Sequence changes in a 94-residue minibinder against a Moorella thermoacetica plasmid stabilization protein

The target was the plasmid stabilization system protein from Moorella thermoacetica, possibly a single domain of it, with the sequence: MNSDYKVVLSSQARKTLAKVDGNTRERLAGAIEGLRKYPPEGDIRALVGRPGQLRCRVGQWRIIFRQNRERCITEIGAILPRGEAYK
The starting design was a minibinder of 94 residues: MREEAVRALFSIVRNAKSADEARRALIALFDKYKDDPAVMAAVQGAYLDAFFGLHFGGLGEGLSEEEQELNDEIPLIFFNLSEDWEEEQERRRQ

Co-folded model of the target and the binder:
């Protein structure tokens, strides 16, 4: 139980969680709970160029994160919608 | 070629004045190098190093509200372009 990683959210991640609807927030929070495990649970892929930095897919959402094994911390760097926002 | 691409990336990130400007420039950057996986890995790795440093390493101190909003939007653009590129590479592998 005490081996679960602590979660730290970036400002961008906090803002995104605050503005999504409640159903989406619950899904993302559930996914983040799986990221407190080592190895992390979920639909996980290493990001190109840096294998210790990871992407978790949650429906149309992506959680960009990394884990610090020495400190047992999962750093959530971004929570992003897949798709039209970058057009 | 790798160095040129990484310099172009950071020129865009540092100098863009709006999300629209950043988006157009990043699309052009990805299009220019899309067929060179080693360059694309270098660009994406360099961005990831800077991204986590900005959000957790204290590098974002002193940014105005406008700069902070743009810094929040660029990851949306960059990581979606990266995933588009990854999917295209997977399709090509047969």
């Amino acid at each position: 139980m005490n081996s679960d990683y602590k979660v730290v959210l970036s400002s961008q991640a906090r803002k995104t969680l605050a503005k999504v609807d409640g159903n989406t927030r619950e899904r993302l929070a559930g996914a983040i709970e799986g990221l407190r495990k080592y190895p992390p649970e979920g639909d996980i892929r290493a990001l190109v160029g840096r294998p210790g930095q990871l992407r978790c897919r949650v429906g149309q959402w992506r959680i960009i994160f990394r884990q610090n094994r020495e400190r047992c911390i999962t750093e959530i760097g971004a929570i992003l919608p897949r798709g039209e926002a970058y057009k | 070629m790798r160095e040129e691409a990484v310099r172009a990336l950071f020129s865009i990130v540092r100098n863009a004045k709006s999300a629209d400007e950043a988006r157009r420039a990043l699309i052009a950057l990805f299009d220019k190098y899309k067929d060179d996986p080693a360059v694309m890995a270098a660009v994406q790795g360099a961005y990831l190093d800077a991204f986590f440093g900005l959000h957790f390493g204290g590098l974002g101190e002193g940014l105005s509200e406008e700069e902070q909003e743009l810094n929040d939007e660029i990851p949306l653009i960059f990581f979606n372009l990266s995933e588009d590129w990854e999917e295209e590479q997977e399709r090509r592998r047969q």

All structures here were modelled, and all binding effects were predicted by scoring those modelled interfaces; nothing was measured. The target's site combined a greasy strand surface (Val8, Leu9, Ile64, Phe65, Ile76, Gly77, Ala78, Leu80, Pro81) with many arginines (Arg45, Arg50, Arg55, Arg57, Arg62, Arg66, Arg82) and two loops, one around Val48 and one around Tyr86. The starting binder covered it mainly with helices 3 and 4. Binder Phe51, Phe52, Phe56 and Phe79 lay against the greasy strands, while binder Asp49, Glu83, Asp84, Glu86 and Glu87 formed salt bridges with target arginines. Each mutant below was compared with the running best, which at first was the starting design.

The first mutant carried I77E. Ile77, on binder helix 4, made only marginal contact with target Tyr86. The mutant was less likely to bind, by the model, and the starting design remained the running best. The new Glu77 sat near target Glu84, and repulsion between the two negative charges probably contributed. Binder Arg23 also lost its contacts with Tyr86 and Lys87, while binder Glu90 gained a salt bridge with Arg45.

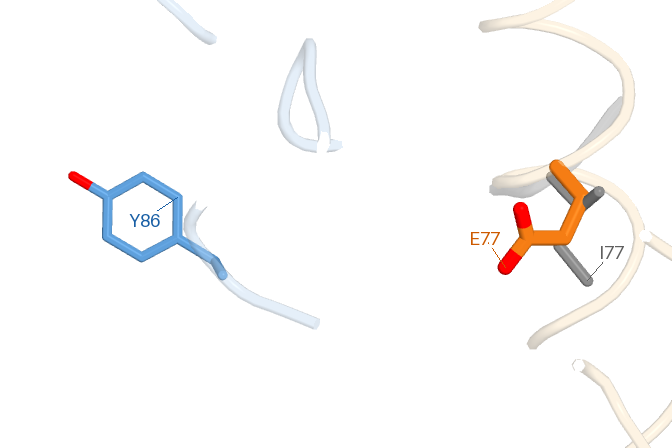
Close-up of I77E, with the old side chain in gray, the new one in orange and target Tyr86 in blue. Dashes in these pictures mark polar contacts in a single prediction; the text follows the consensus of the predictions, so the two can differ.

The L48D/E86P mutant changed two helices. Leu48, on helix 3, touched target Leu47, Arg50 and Gln53; Glu86, on helix 4, lay against Val48 and formed a salt bridge with Arg55. The modelled interface deteriorated badly, and the mutant was not adopted. Asp48 gained a salt bridge with Arg66, but Pro86 held no lasting contact with the target. Loss of the Glu86 charge likely hurt, although the pair could not be separated.

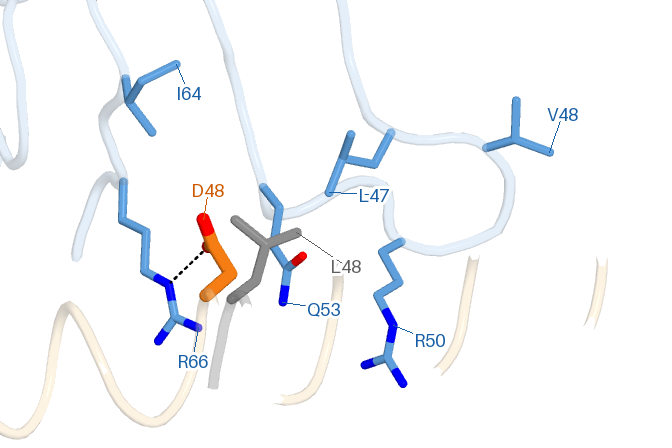
Close-up of L48D beside target Leu47, Val48, Arg50, Gln53, Ile64 and Arg66.

The D72M/W85V mutant altered two helix 4 positions. Asp72 touched target Gln12 and formed a salt bridge with Lys15, and Trp85 rested on Val48. Predicted binding was reduced, so the running best stayed as it was. Met72 kept the Gln12 contact but, being uncharged, could not keep the salt bridge; Val85 no longer reached the target reliably. Either loss may have mattered.

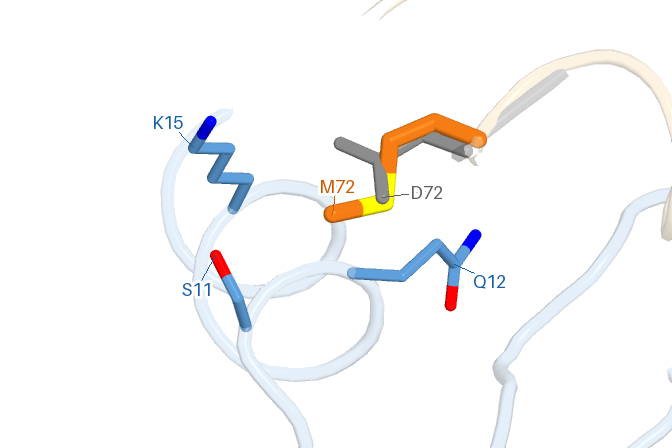
Close-up of D72M near target Ser11, Gln12 and Lys15.

The F79A/E86L mutant also changed helix 4. Phe79 covered target Ile64 and Leu80, while Glu86 had the Val48 contact and Arg55 salt bridge already described. This mutant was far inferior by the score and was set aside. Ala79 touched only Leu80, and Leu86 still lay against Val48 and Arg55 but without a charge to pair with the arginine. The smaller side chain and the lost charge were both plausible causes, and their shares were unknown.

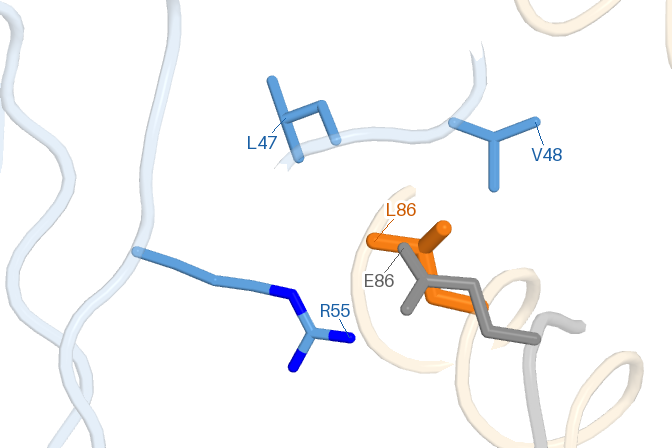
Close-up of E86L with target Leu47, Val48 and Arg55.

L76R replaced a helix 4 leucine that sat against target Leu80 and Pro81. Predicted affinity was essentially unchanged, and the mutation was not carried forward. Arg76 kept both contacts, perhaps because the long carbon chain of arginine can still cover a greasy surface.

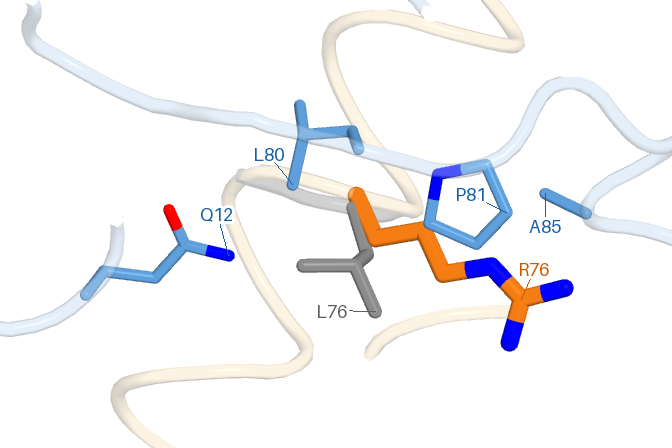
Close-up of L76R with target Gln12, Leu80, Pro81 and Ala85.

The L48S/H55K mutant changed two positions on helix 3. Leu48 touched target Leu47, Arg50 and Gln53, and His55 touched Ser10. Predicted binding was improved, and the double mutant became the running best. Ser48 exchanged the greasy contacts for a hydrogen bond with Gln53, a reasonable match of small polar groups, while Lys55 kept the Ser10 contact. Binder Asp49 also gained a hydrogen bond to Gln53. The improvement belonged to the pair, since neither mutation was tried alone.

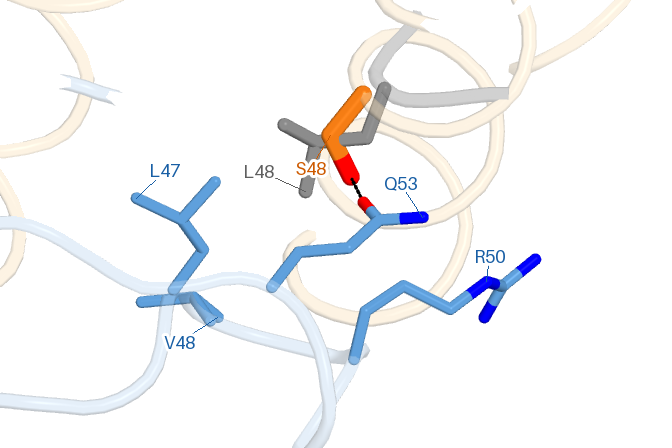
Close-up of L48S with target Leu47, Val48, Arg50 and Gln53.

E86N was then made on its own in this background, where Glu86 still touched target Val48 and formed a salt bridge with Arg55. The mutant was much less likely to bind, by the model, and was dropped. Asn86 kept the Val48 contact but not the salt bridge. Asparagine is polar yet uncharged, so the result suggested that the negative charge facing Arg55 was what counted.

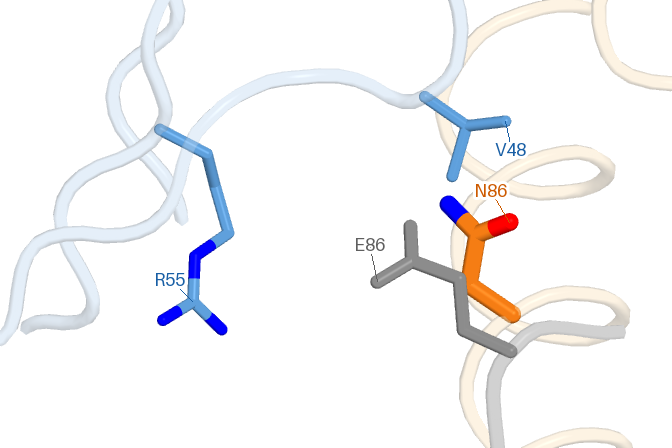
Close-up of E86N beside target Val48 and Arg55.

The I27M/E83T mutant paired a helix 2 change with one on helix 4. Ile27 touched target Tyr86; Glu83 lay among Arg55, Arg62 and Arg82, with salt bridges to all three. Predicted affinity decreased sharply, and the running best was kept. Met27 made no dependable contact, and Thr83 touched Arg55 and Arg62 without any salt bridge. The loss of a negative charge amid three arginines was the likelier cause, but the mutations were not tested apart.

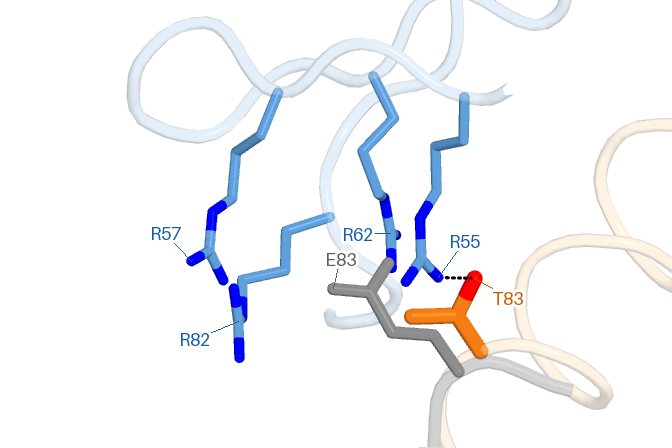
Close-up of E83T with target Arg55, Arg57, Arg62 and Arg82.

P75D changed a helix 4 residue at the edge of the interface, which came only marginally near target Leu80. The mutant was superior by the score, and P75D joined L48S and H55K in the running best. Asp75 was no closer to the target than Pro75 had been, and no other contact changed, so the contacts did not explain the gain.

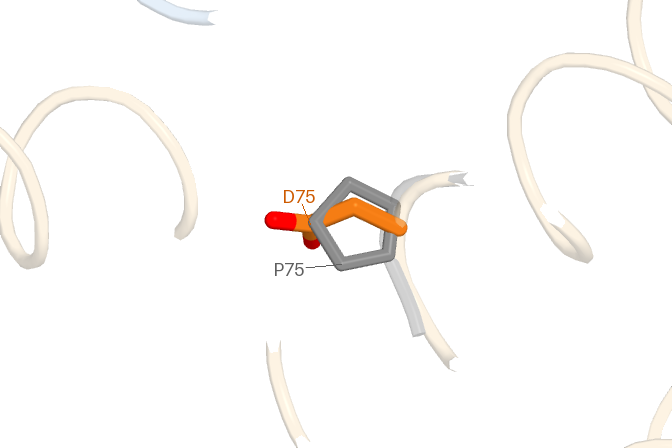
Close-up of P75D, where no target residue is close enough to be drawn.

W85L revisited the helix 4 tryptophan that rested on target Val48. Predicted binding was level with that of the running best, which was retained. Leu85 did not hold the Val48 contact, so this contact seemed to contribute little to the prediction.

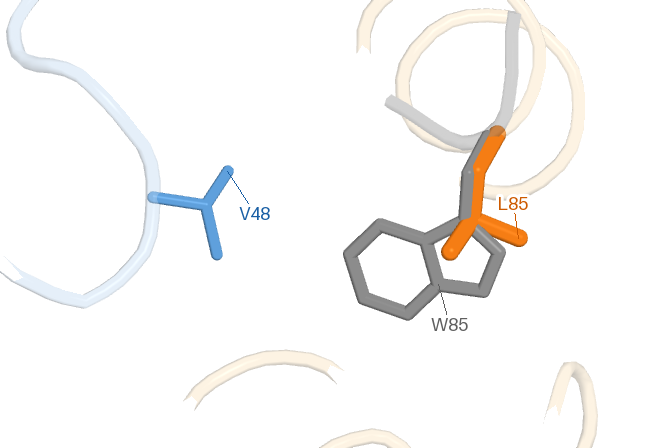
Close-up of W85L near target Val48.

The A46E/D75N mutant joined a helix 3 change to one at the recently altered position 75. Ala46 only grazed target Arg50, and Asp75 only grazed Leu80. The score showed no real difference, and neither mutation was kept. Glu46 formed a salt bridge with Arg50, as opposite charges would allow, while Asn75 stayed marginal and Lys55 lost its Ser10 contact. Any separate effects could have cancelled.

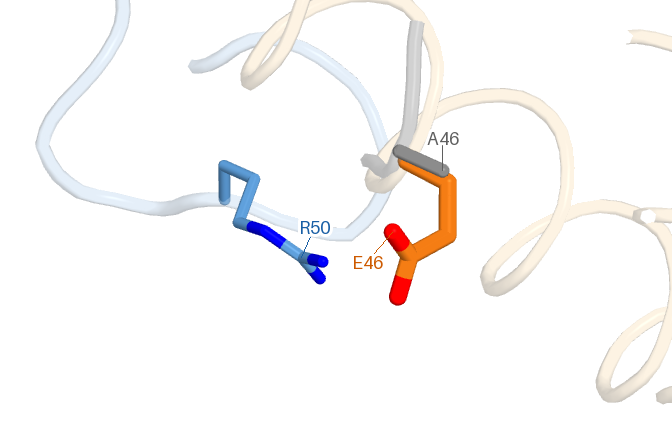
Close-up of A46E beside target Arg50.

Q44W placed a large aromatic residue on helix 3, where Gln44 touched target Val48. The modelled interface deteriorated, and the running best was unchanged. Trp44 still touched Val48, and binder Leu76 even gained a contact with Tyr86, so the contacts did not account for the loss; the added bulk may have fitted poorly.

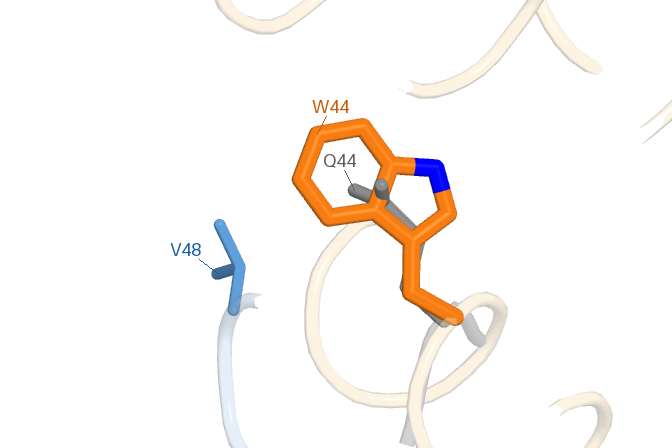
Close-up of Q44W with target Val48.

R23S shortened a helix 2 side chain that touched target Tyr86 and Lys87 and hydrogen-bonded to the backbone of Lys87. The mutant was as likely to bind as the running best, by the model, and was not adopted. Ser23 kept only the Tyr86 contact, and binder Ile77 gained one there. The arginine's extra contacts at this loop therefore appeared dispensable.

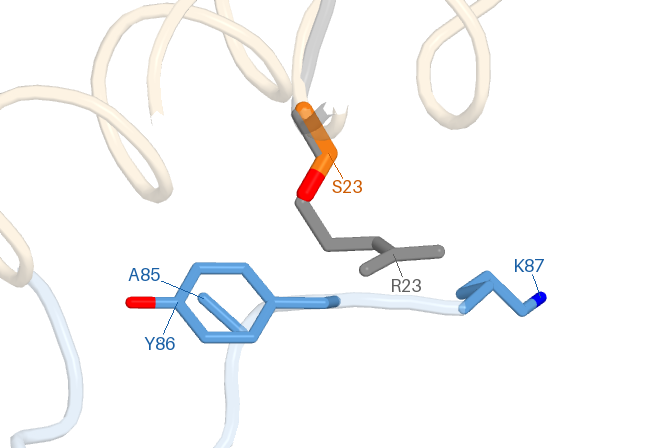
Close-up of R23S near target Ala85, Tyr86 and Lys87.

F51W exchanged one aromatic residue for a larger one on helix 3, where Phe51 lay against target Ile64, Gly77 and Ala78. Predicted binding was greatly reduced, and the mutation was rejected. Trp51 touched the same three residues, so the contact list alone did not explain the drop; tryptophan's greater size was a possible reason.

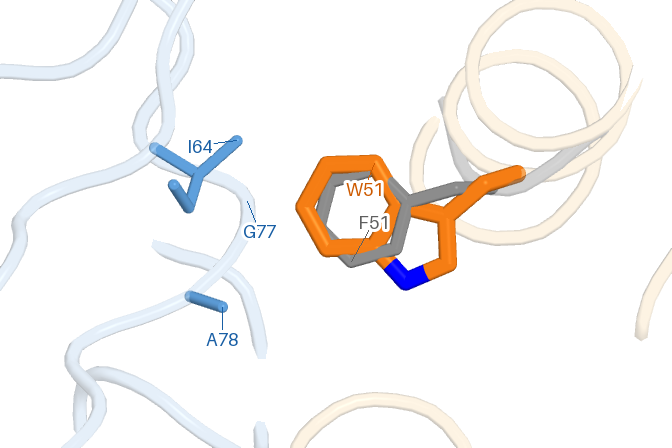
Close-up of F51W against target Ile64, Gly77 and Ala78.

E87Q removed a charge from helix 4, where Glu87 formed a salt bridge with target Arg82. Predicted affinity held steady, and the running best stayed in place. Gln87 made a hydrogen bond with Arg82 instead, and that neutral polar link was apparently sufficient.

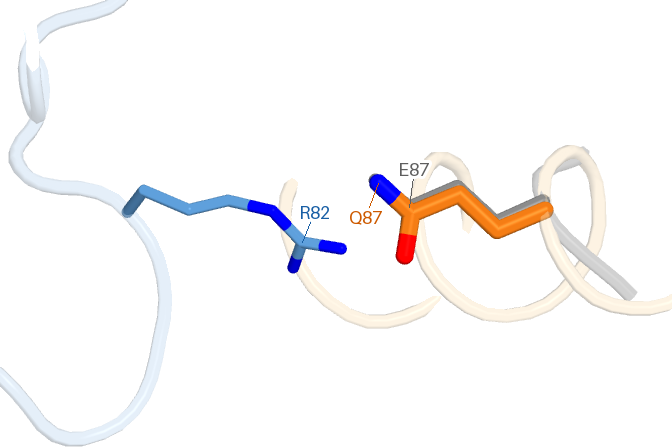
Close-up of E87Q with target Arg82.

F56H changed a helix 3 phenylalanine that touched target Val8, Leu9, Ser10, Glu75, Ile76 and Gly77. The mutant scored on a par with the running best and was not taken up. His56 lost Leu9 and Gly77 but gained a hydrogen bond to the backbone of Ile76, which may have offset the smaller greasy contact.

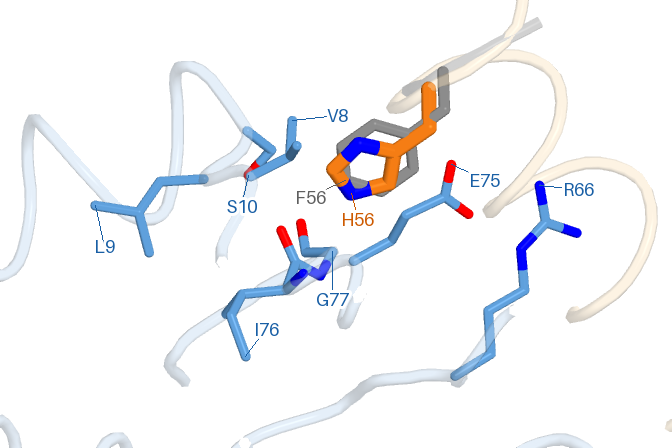
Close-up of F56H among target Val8, Leu9, Ser10, Arg66, Glu75, Ile76 and Gly77.

F52P altered the helix 3 phenylalanine that touched target Gln53, Ile64, Phe65 and Arg66. The mutant was far less likely to bind, by the model, and the running best stood. The model could not place this mutant reliably, so its contacts could not be read. Proline lacks the aromatic ring and tends to disrupt helices, either of which could have contributed.

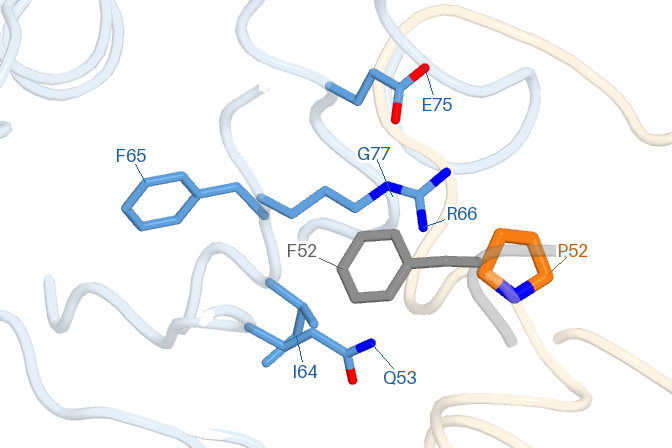
Close-up of F52P, laid onto the earlier design's pose, with target Gln53, Ile64, Phe65, Arg66, Glu75 and Gly77.

The overall best was therefore the starting design with L48S/H55K/P75D. It was far superior to the start by the score, and its modelled interface was confident. Its sequence was: MREEAVRALFSIVRNAKSADEARRALIALFDKYKDDPAVMAAVQGAYSDAFFGLKFGGLGEGLSEEEQELNDEIDLIFFNLSEDWEEEQERRRQ

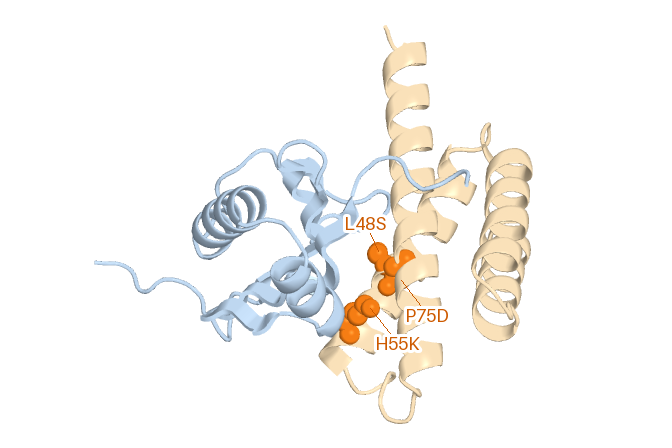
The whole final complex, with the target in pale blue, the binder in pale orange and the side chains that differ from the start as orange spheres.

For this target, the predictions favored a binder that set negative charge against the arginines and aromatic rings against the greasy strands. Glu86, facing Arg55, had the clearest support: asparagine alone was much worse, and proline and leucine failed in double mutants. Glu83, among Arg55, Arg62 and Arg82, probably also needed its acid, though it was changed only together with Ile27. At position 87, a neutral polar partner for Arg82 was enough. Phe51 was best left as phenylalanine, not enlarged to tryptophan, and Phe52 should not become proline. Phe79 may matter too, but was tested only alongside E86L, whereas position 56 tolerated histidine. Near Gln53, serine at position 48 was favored in combination with lysine at 55, and aspartate at 75 was favored over proline for reasons the contacts did not show. Positions 23, 76 and 85 accepted serine, arginine and leucine, respectively, with little predicted change. The changes to avoid were an acid at position 77, near the target's Glu84, a tryptophan at position 44, and any loss of the charge at position 86.